Side-chain choices for a nanobody against an HPr family phosphocarrier protein

A glutamate projected from a helix of the target, an HPr family phosphocarrier protein from Lachnospiraceae, and offered a charged hydrogen-bond acceptor beside a patch of leucines and methionines. A series of nanobody variants was compared at this site. All structures and binding outcomes were computed, and none was measured.

Target sequence: MKKRPKSRKDAENMISLPLKFDEVESVEEFVNMVKRLDYDVDVKIGQCVFDAKSLMSVLMIAGNPDAVVEAHTNDIEAFKKKFKDYLQ

Starting nanobody sequence: EVQLVESGGGLVQPGGSLRLSCAASGFTVNKAVMSWVRQAPGKGLEWVATIASKSGTIDYVDSVKGRFTISRDNAKKSLYLQMNSLRAEDTAVYYCAKLTLKGILELSRGQGTLVTVSS

Residues were numbered sequentially along each chain, not by an antibody scheme. In the starting model the glutamate, target E28, touched binder V33 in CDR1 and A52, S53 and K54 in CDR2. Binder W47, T57 and D59 lay along target residues 54 to 56, while CDR3 reached target residues 21 to 24 and L59.

The first design made two CDR3 replacements, G to F at position 103 and I to L at position 104. The glycine had made no lasting contact, and the isoleucine had rested on target L59. Predicted binding was improved, and this became the best design so far. Binder F103 lay against target M56, L59 and M60, and L104 met target M60. An aromatic ring covering nonpolar surface was a plausible source of the gain, although the replacements were not tested separately.

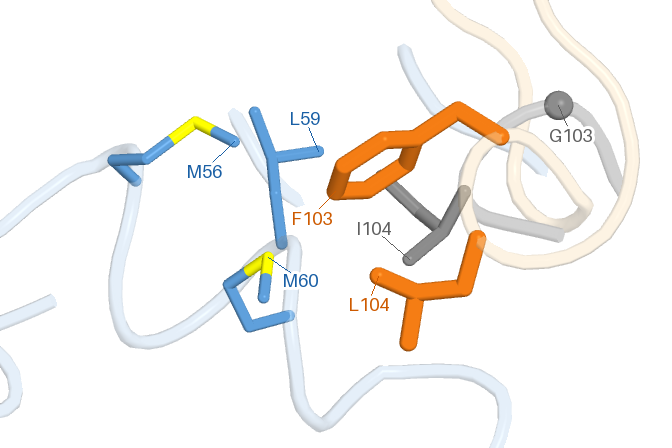
G to F at position 103 and I to L at position 104, with old side chains gray, new ones orange, and target M56, L59 and M60 blue. These views use one predicted model apiece and draw its polar contacts as dashes; some don't hold up in repeat predictions, and the text doesn't count them.

On that background, L to F at position 101 was paired with F to M at position 103. The leucine had touched target F21, E23 and V24, and the phenylalanine target M56, L59 and M60. The design ranked far lower, and no reliable complex emerged. Crowding at one position or loss of the ring at the other could have been responsible.

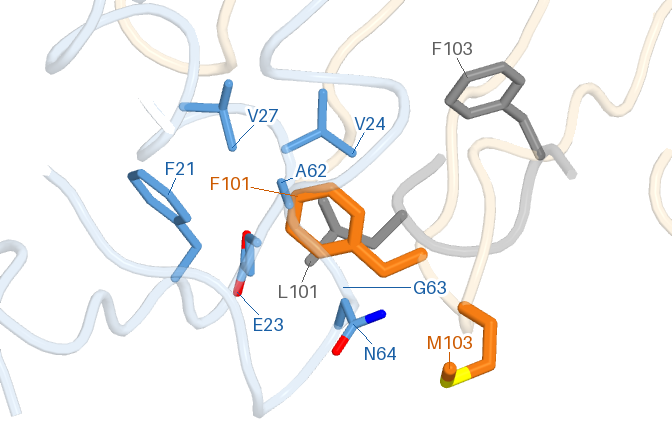
L to F at position 101 and F to M at position 103, with target F21, E23, V24 and A62.

The next design combined K to A at position 31 with L to I at position 101. The lysine had only grazed target E25, whereas the leucine had lain against target F21, E23 and V24. The pair underperformed in silico, leaving the binding geometry uncertain. Isoleucine branches closer to the backbone than leucine and may have fitted differently, but the lost lysine could also have mattered.

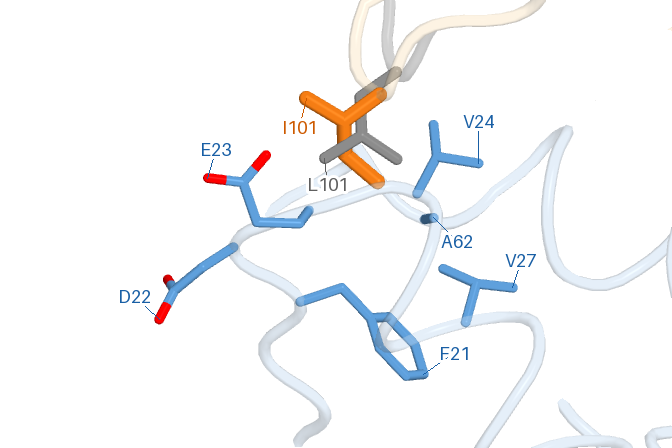
L to I at position 101, with target residues F21 to V24.

A single replacement, T to L at position 100, altered a CDR3 residue that had brushed target V24. It was predicted to be damaging. The nanobody could not be placed with confidence, and so faint an original contact did little to explain the loss.

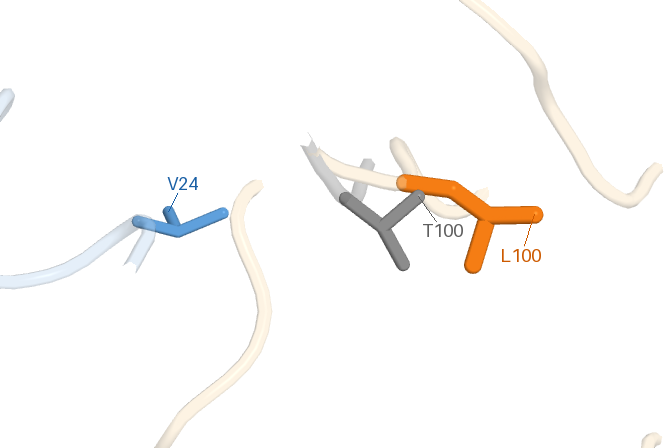
T to L at position 100, beside target V24.

In CDR2, S to T at position 53 changed a residue that had hydrogen-bonded to target E28 through both backbone and side chain. Predicted binding was reduced, with no dependable structure to inspect. Threonine retained a hydroxyl, so its extra methyl group may have disturbed the close alignment that these bonds required.

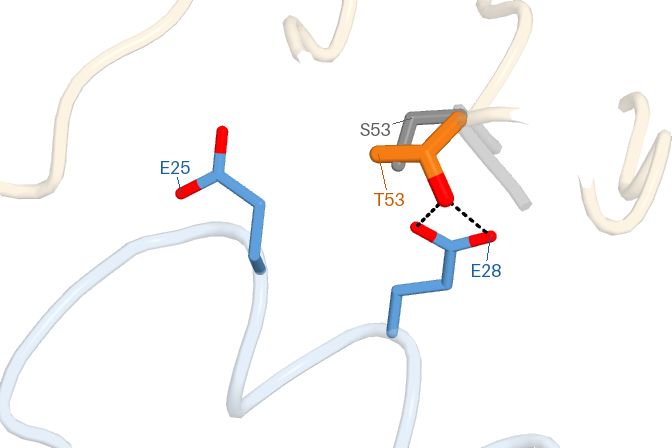
S to T at position 53, with target E25 and E28.

Another design introduced T to D at position 100, again replacing the threonine at the edge of target V24. It ranked lower, and its contacts remained unresolved. Since a nonpolar and an acidic replacement had both fared poorly, threonine perhaps helped to shape the CDR3 loop.

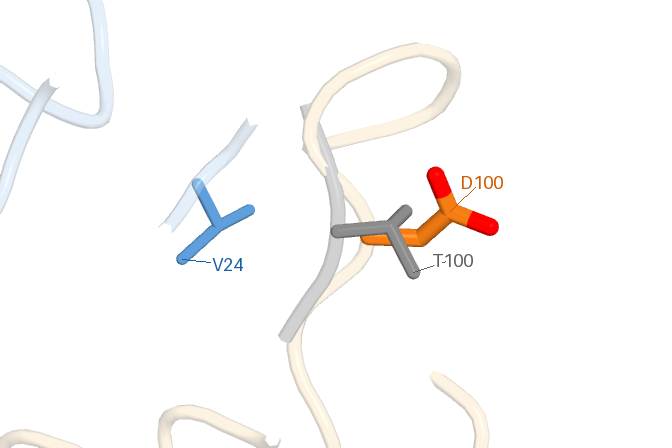
T to D at position 100, beside target V24.

S to N at position 53 was then combined with L to Q at position 101. The serine had bonded to target E28, and the leucine had covered target F21, E23 and V24. Predicted binding was greatly reduced, and the model settled on no clear arrangement. Asparagine, like threonine, may have been too large to reproduce the serine's bonds, though the glutamine's share of the loss was unknown.

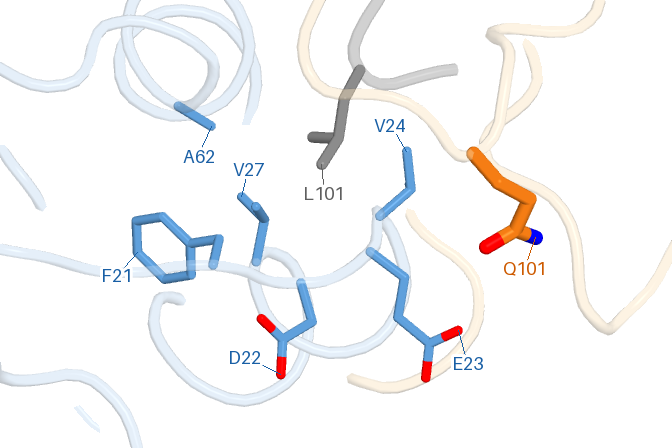
L to Q at position 101, laid onto the earlier design's pose, with target residues F21 to V24.

The replacement S to D at position 55 affected a CDR2 residue that had leaned on target N32. This design underperformed in silico and gave no trustworthy complex. A likely reason was repulsion between the new carboxylate and nearby target E28.

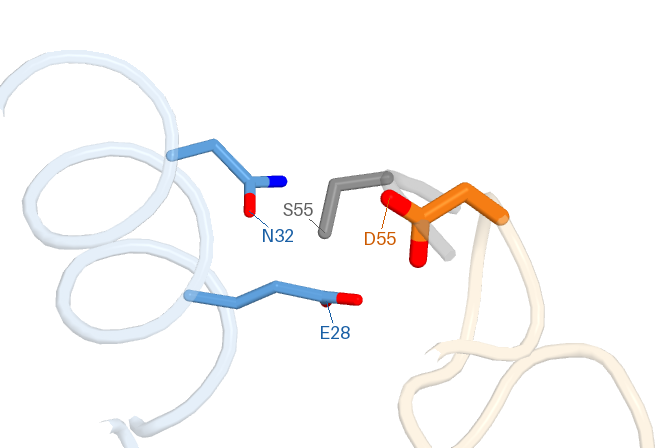
S to D at position 55, with target E28 and N32.

Next came K to N at position 54 with L to Y at position 101. The lysine's backbone had bonded to target E28, and the leucine had contacted target F21, E23 and V24. The combination was predicted to be damaging, and its orientation on the target was unclear. Asparagine could in principle keep a backbone bond, which left the lost positive charge and the bulky tyrosine as possible causes.

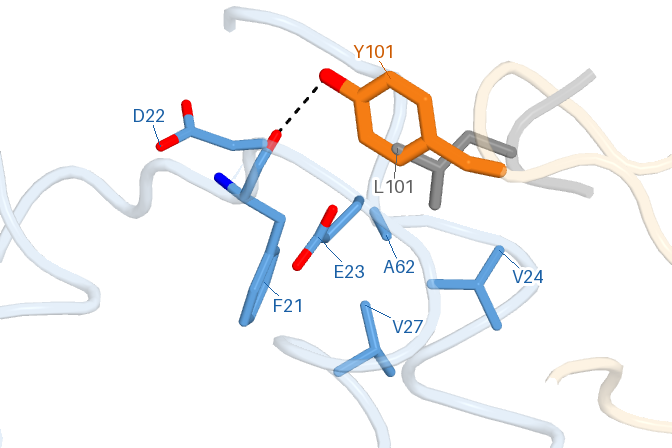
L to Y at position 101, with target F21, E23, V24 and V27.

A framework replacement, T to Q at position 50, accompanied L to R at position 104. The old residues had touched target L55 and M60, respectively. The design ranked far lower, without a credible bound structure. Both replacements brought long polar groups toward nonpolar surface, where shedding water would probably have been costly.

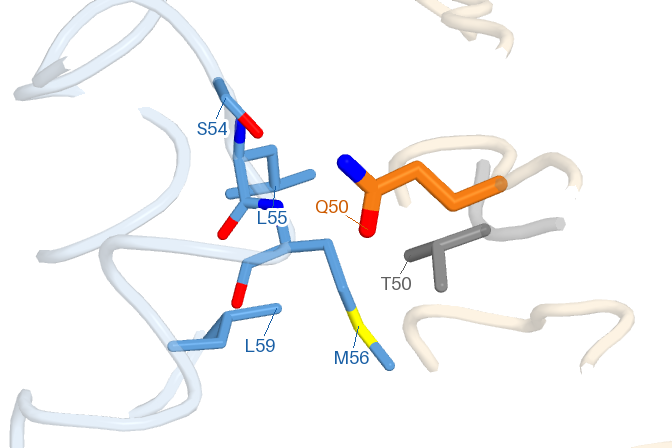
T to Q at position 50, with target S54, L55, M56 and L59.

Within CDR2, A to K at position 52 was joined by T to Y at position 57. The alanine had sat against target E28, and the threonine against target K35 and L55. Together they were predicted to be severely damaging, and no new contacts could be assigned. Lysine might seem a natural partner for glutamate, but there may have been too little room for one or both larger side chains.

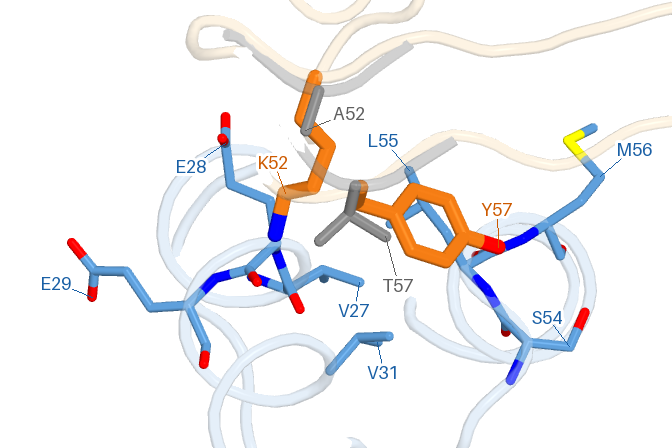
A to K at position 52 and T to Y at position 57, laid onto the earlier design's pose, with target E28, V31 and L55.

The following design carried T to S at position 57 and L to G at position 107. The threonine had met target K35 and L55, while the leucine had no persistent target partner. Predicted binding was reduced, and the placement was doubtful. Serine may have given up useful methyl packing, or glycine may have loosened the base of CDR3.

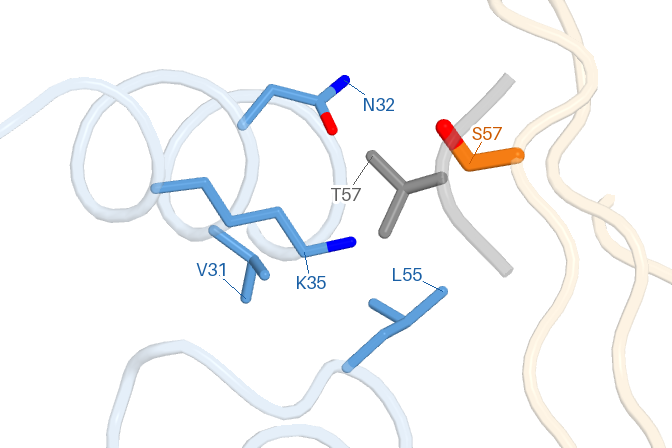
T to S at position 57, with target V31, N32, K35 and L55.

L to P at position 104 replaced the leucine that had rested on target M60. This design ranked higher and became the best design so far. The proline itself made no stable target contact, but its neighbours shifted. Binder L101 left target V24 and gained target V27, A62 and G63, while binder F103 withdrew from target L59 and M60. Proline restricts the backbone, so the benefit probably arose from a different loop shape.

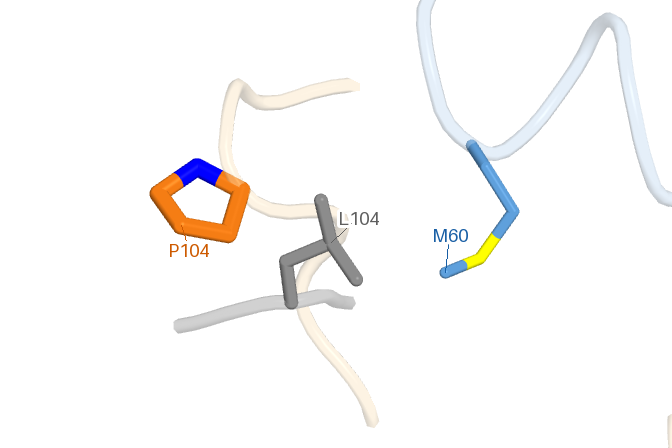
L to P at position 104, with target M60.

With the proline retained, D to L at position 59 was tested alongside L to Y at position 105. The aspartate had formed a salt bridge with target K2 and hydrogen bonds to target S54 and the backbone of target L55 and M56. The leucine had touched target L59 and M60. The design underperformed by a wide margin in silico and yielded no convincing complex. A leucine side chain could supply none of the aspartate's polar bonds, a likely cost, although the tyrosine may also have interfered.

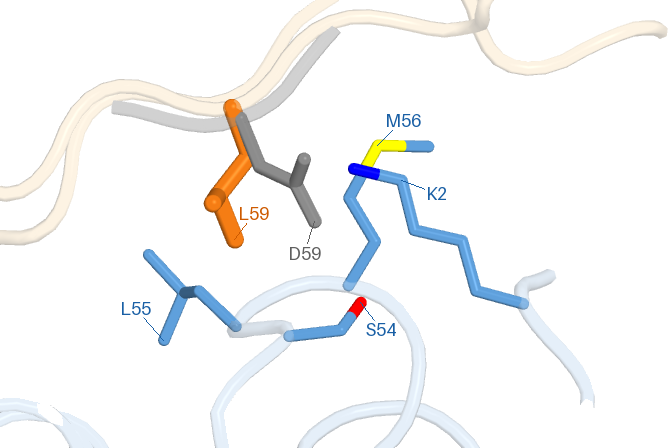
D to L at position 59, laid onto the earlier design's pose, with target K2, S54, L55 and M56.

L to T at position 101 changed a residue that by then touched target F21, E23, V27, A62 and G63. Predicted binding was greatly improved, making this the best design so far. Binder T101 formed a hydrogen bond with target V24, backbone to backbone. Elsewhere, binder K102 gained a salt bridge to target E23, T57 bonded to target N32, and the Y60 backbone bonded to target K2. Contacts of binder V33, K54 and F103 with target V24, E28 and N64, respectively, were lost.

Threonine was smaller than leucine and every earlier replacement at this position, and may have let the two backbones approach. Those earlier designs, however, had each carried a second replacement and lacked the proline, so they did not establish a size rule.

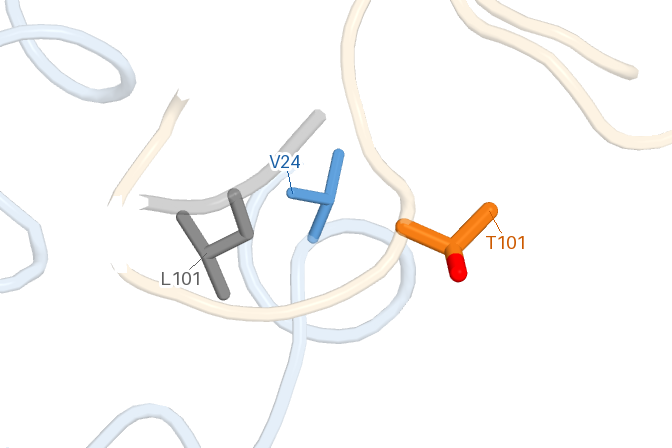
L to T at position 101, with the old binder laid onto the new pose beside target V24.

Building on that design, A to V at position 52 enlarged the residue lying against target E28. The result ranked far lower. Valine touched target V24 as well as E28, binder V33 moved from target E28 to V24, and binder T57 gained a bond to target E28. However, the binder's S53 backbone lost its bond to that glutamate, and T50 parted from target L55. The added bulk seemed to have displaced CDR2, at a cost that the new contacts did not repay.

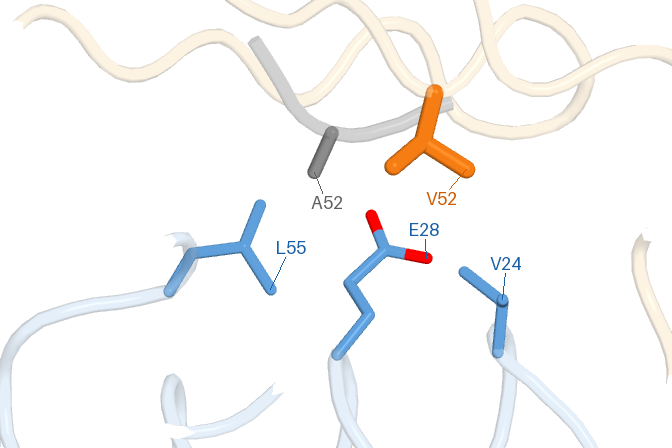
A to V at position 52, with target V24, E28 and L55.

In CDR3, L to V at position 99 was coupled with K to E at position 102. The leucine had reached target L59, and the lysine had paired with target E23. Predicted binding was reduced. Binder V99 had no regular contact, E102 only skimmed target V24, and binder D59 and Y60 lost their bonds to target K2. Shorter reach and charge reversal near an acidic loop were both reasonable explanations.

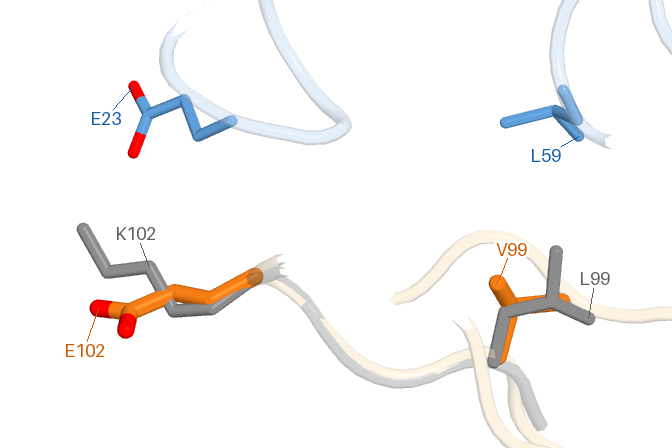
L to V at position 99 and K to E at position 102, with target E23 and L59.

V to I at position 33 was combined with F to D at position 103. The valine had touched target E28, and the phenylalanine had come to lie among target F21, D22, E23, V24, A62 and G63. These replacements were predicted to be strongly damaging, and the bound arrangement was unresolved. Aspartate probably sacrificed ring packing while adding negative charge near target D22 and E23, though the isoleucine's effect could not be separated.

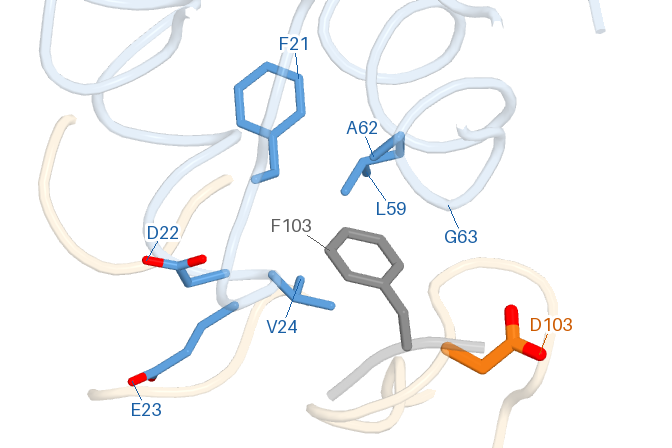
F to D at position 103, with target residues F21 to V24, A62 and G63.

A further design paired A to N at position 52 with D to H at position 59. The alanine had adjoined target E28, and the aspartate had bonded to target K2, S54, L55 and M56. It ranked far below the best design so far and could not be positioned reliably. The loss was consistent with crowding at position 52, a need for the carboxylate at position 59, or both.

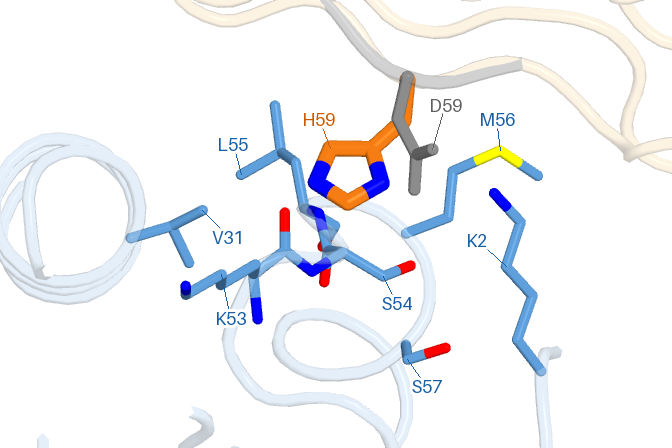
D to H at position 59, laid onto the earlier design's pose, with target K2, S54, L55 and M56.

The best design overall differed from the start by L to T at position 101, G to F at position 103 and I to P at position 104. It ranked far higher than the starting nanobody, and its interface was predicted with confidence.

Final nanobody sequence: EVQLVESGGGLVQPGGSLRLSCAASGFTVNKAVMSWVRQAPGKGLEWVATIASKSGTIDYVDSVKGRFTISRDNAKKSLYLQMNSLRAEDTAVYYCAKLTTKFPLELSRGQGTLVTVSS

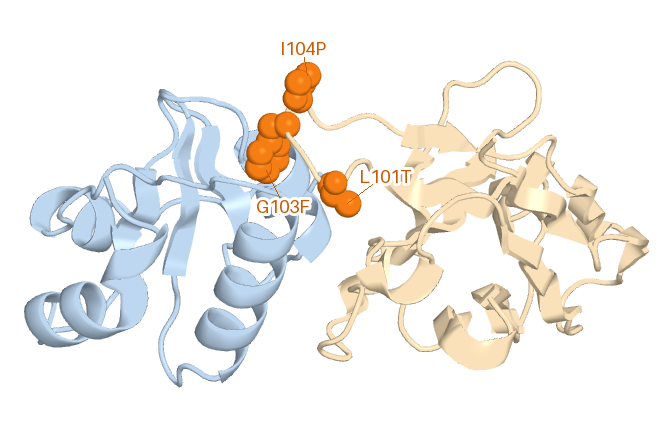
The whole final complex, with the target pale blue, the binder pale orange and the side chains that differ from the start as orange spheres.

Against this target, the predictions favored small residues around target E28, with alanine at binder position 52 and a hydrogen-bonding serine at 53. Serine at 55 and threonine at 57 met target N32. Aspartate at binder position 59 suited target K2, S54 and the backbone at the start of the adjoining helix, while binder W47, T50, L99 and L105 covered that helix's leucines and methionines.

In CDR3, the predictions favored threonine at 100, threonine at 101 with its backbone bonded to target V24, a positive charge at 102 facing target E23, an aromatic ring at 103 and proline at 104. Single replacements supported the choices at binder positions 52, 53, 55, 100, 101 and 104, whereas the others rested on paired replacements or modelled contacts. The predictions argued against added bulk at 52 and 53, acidic side chains near target D22, E23 or E28, long polar groups over the nonpolar patch, and removal of the binder's carboxylate at 59.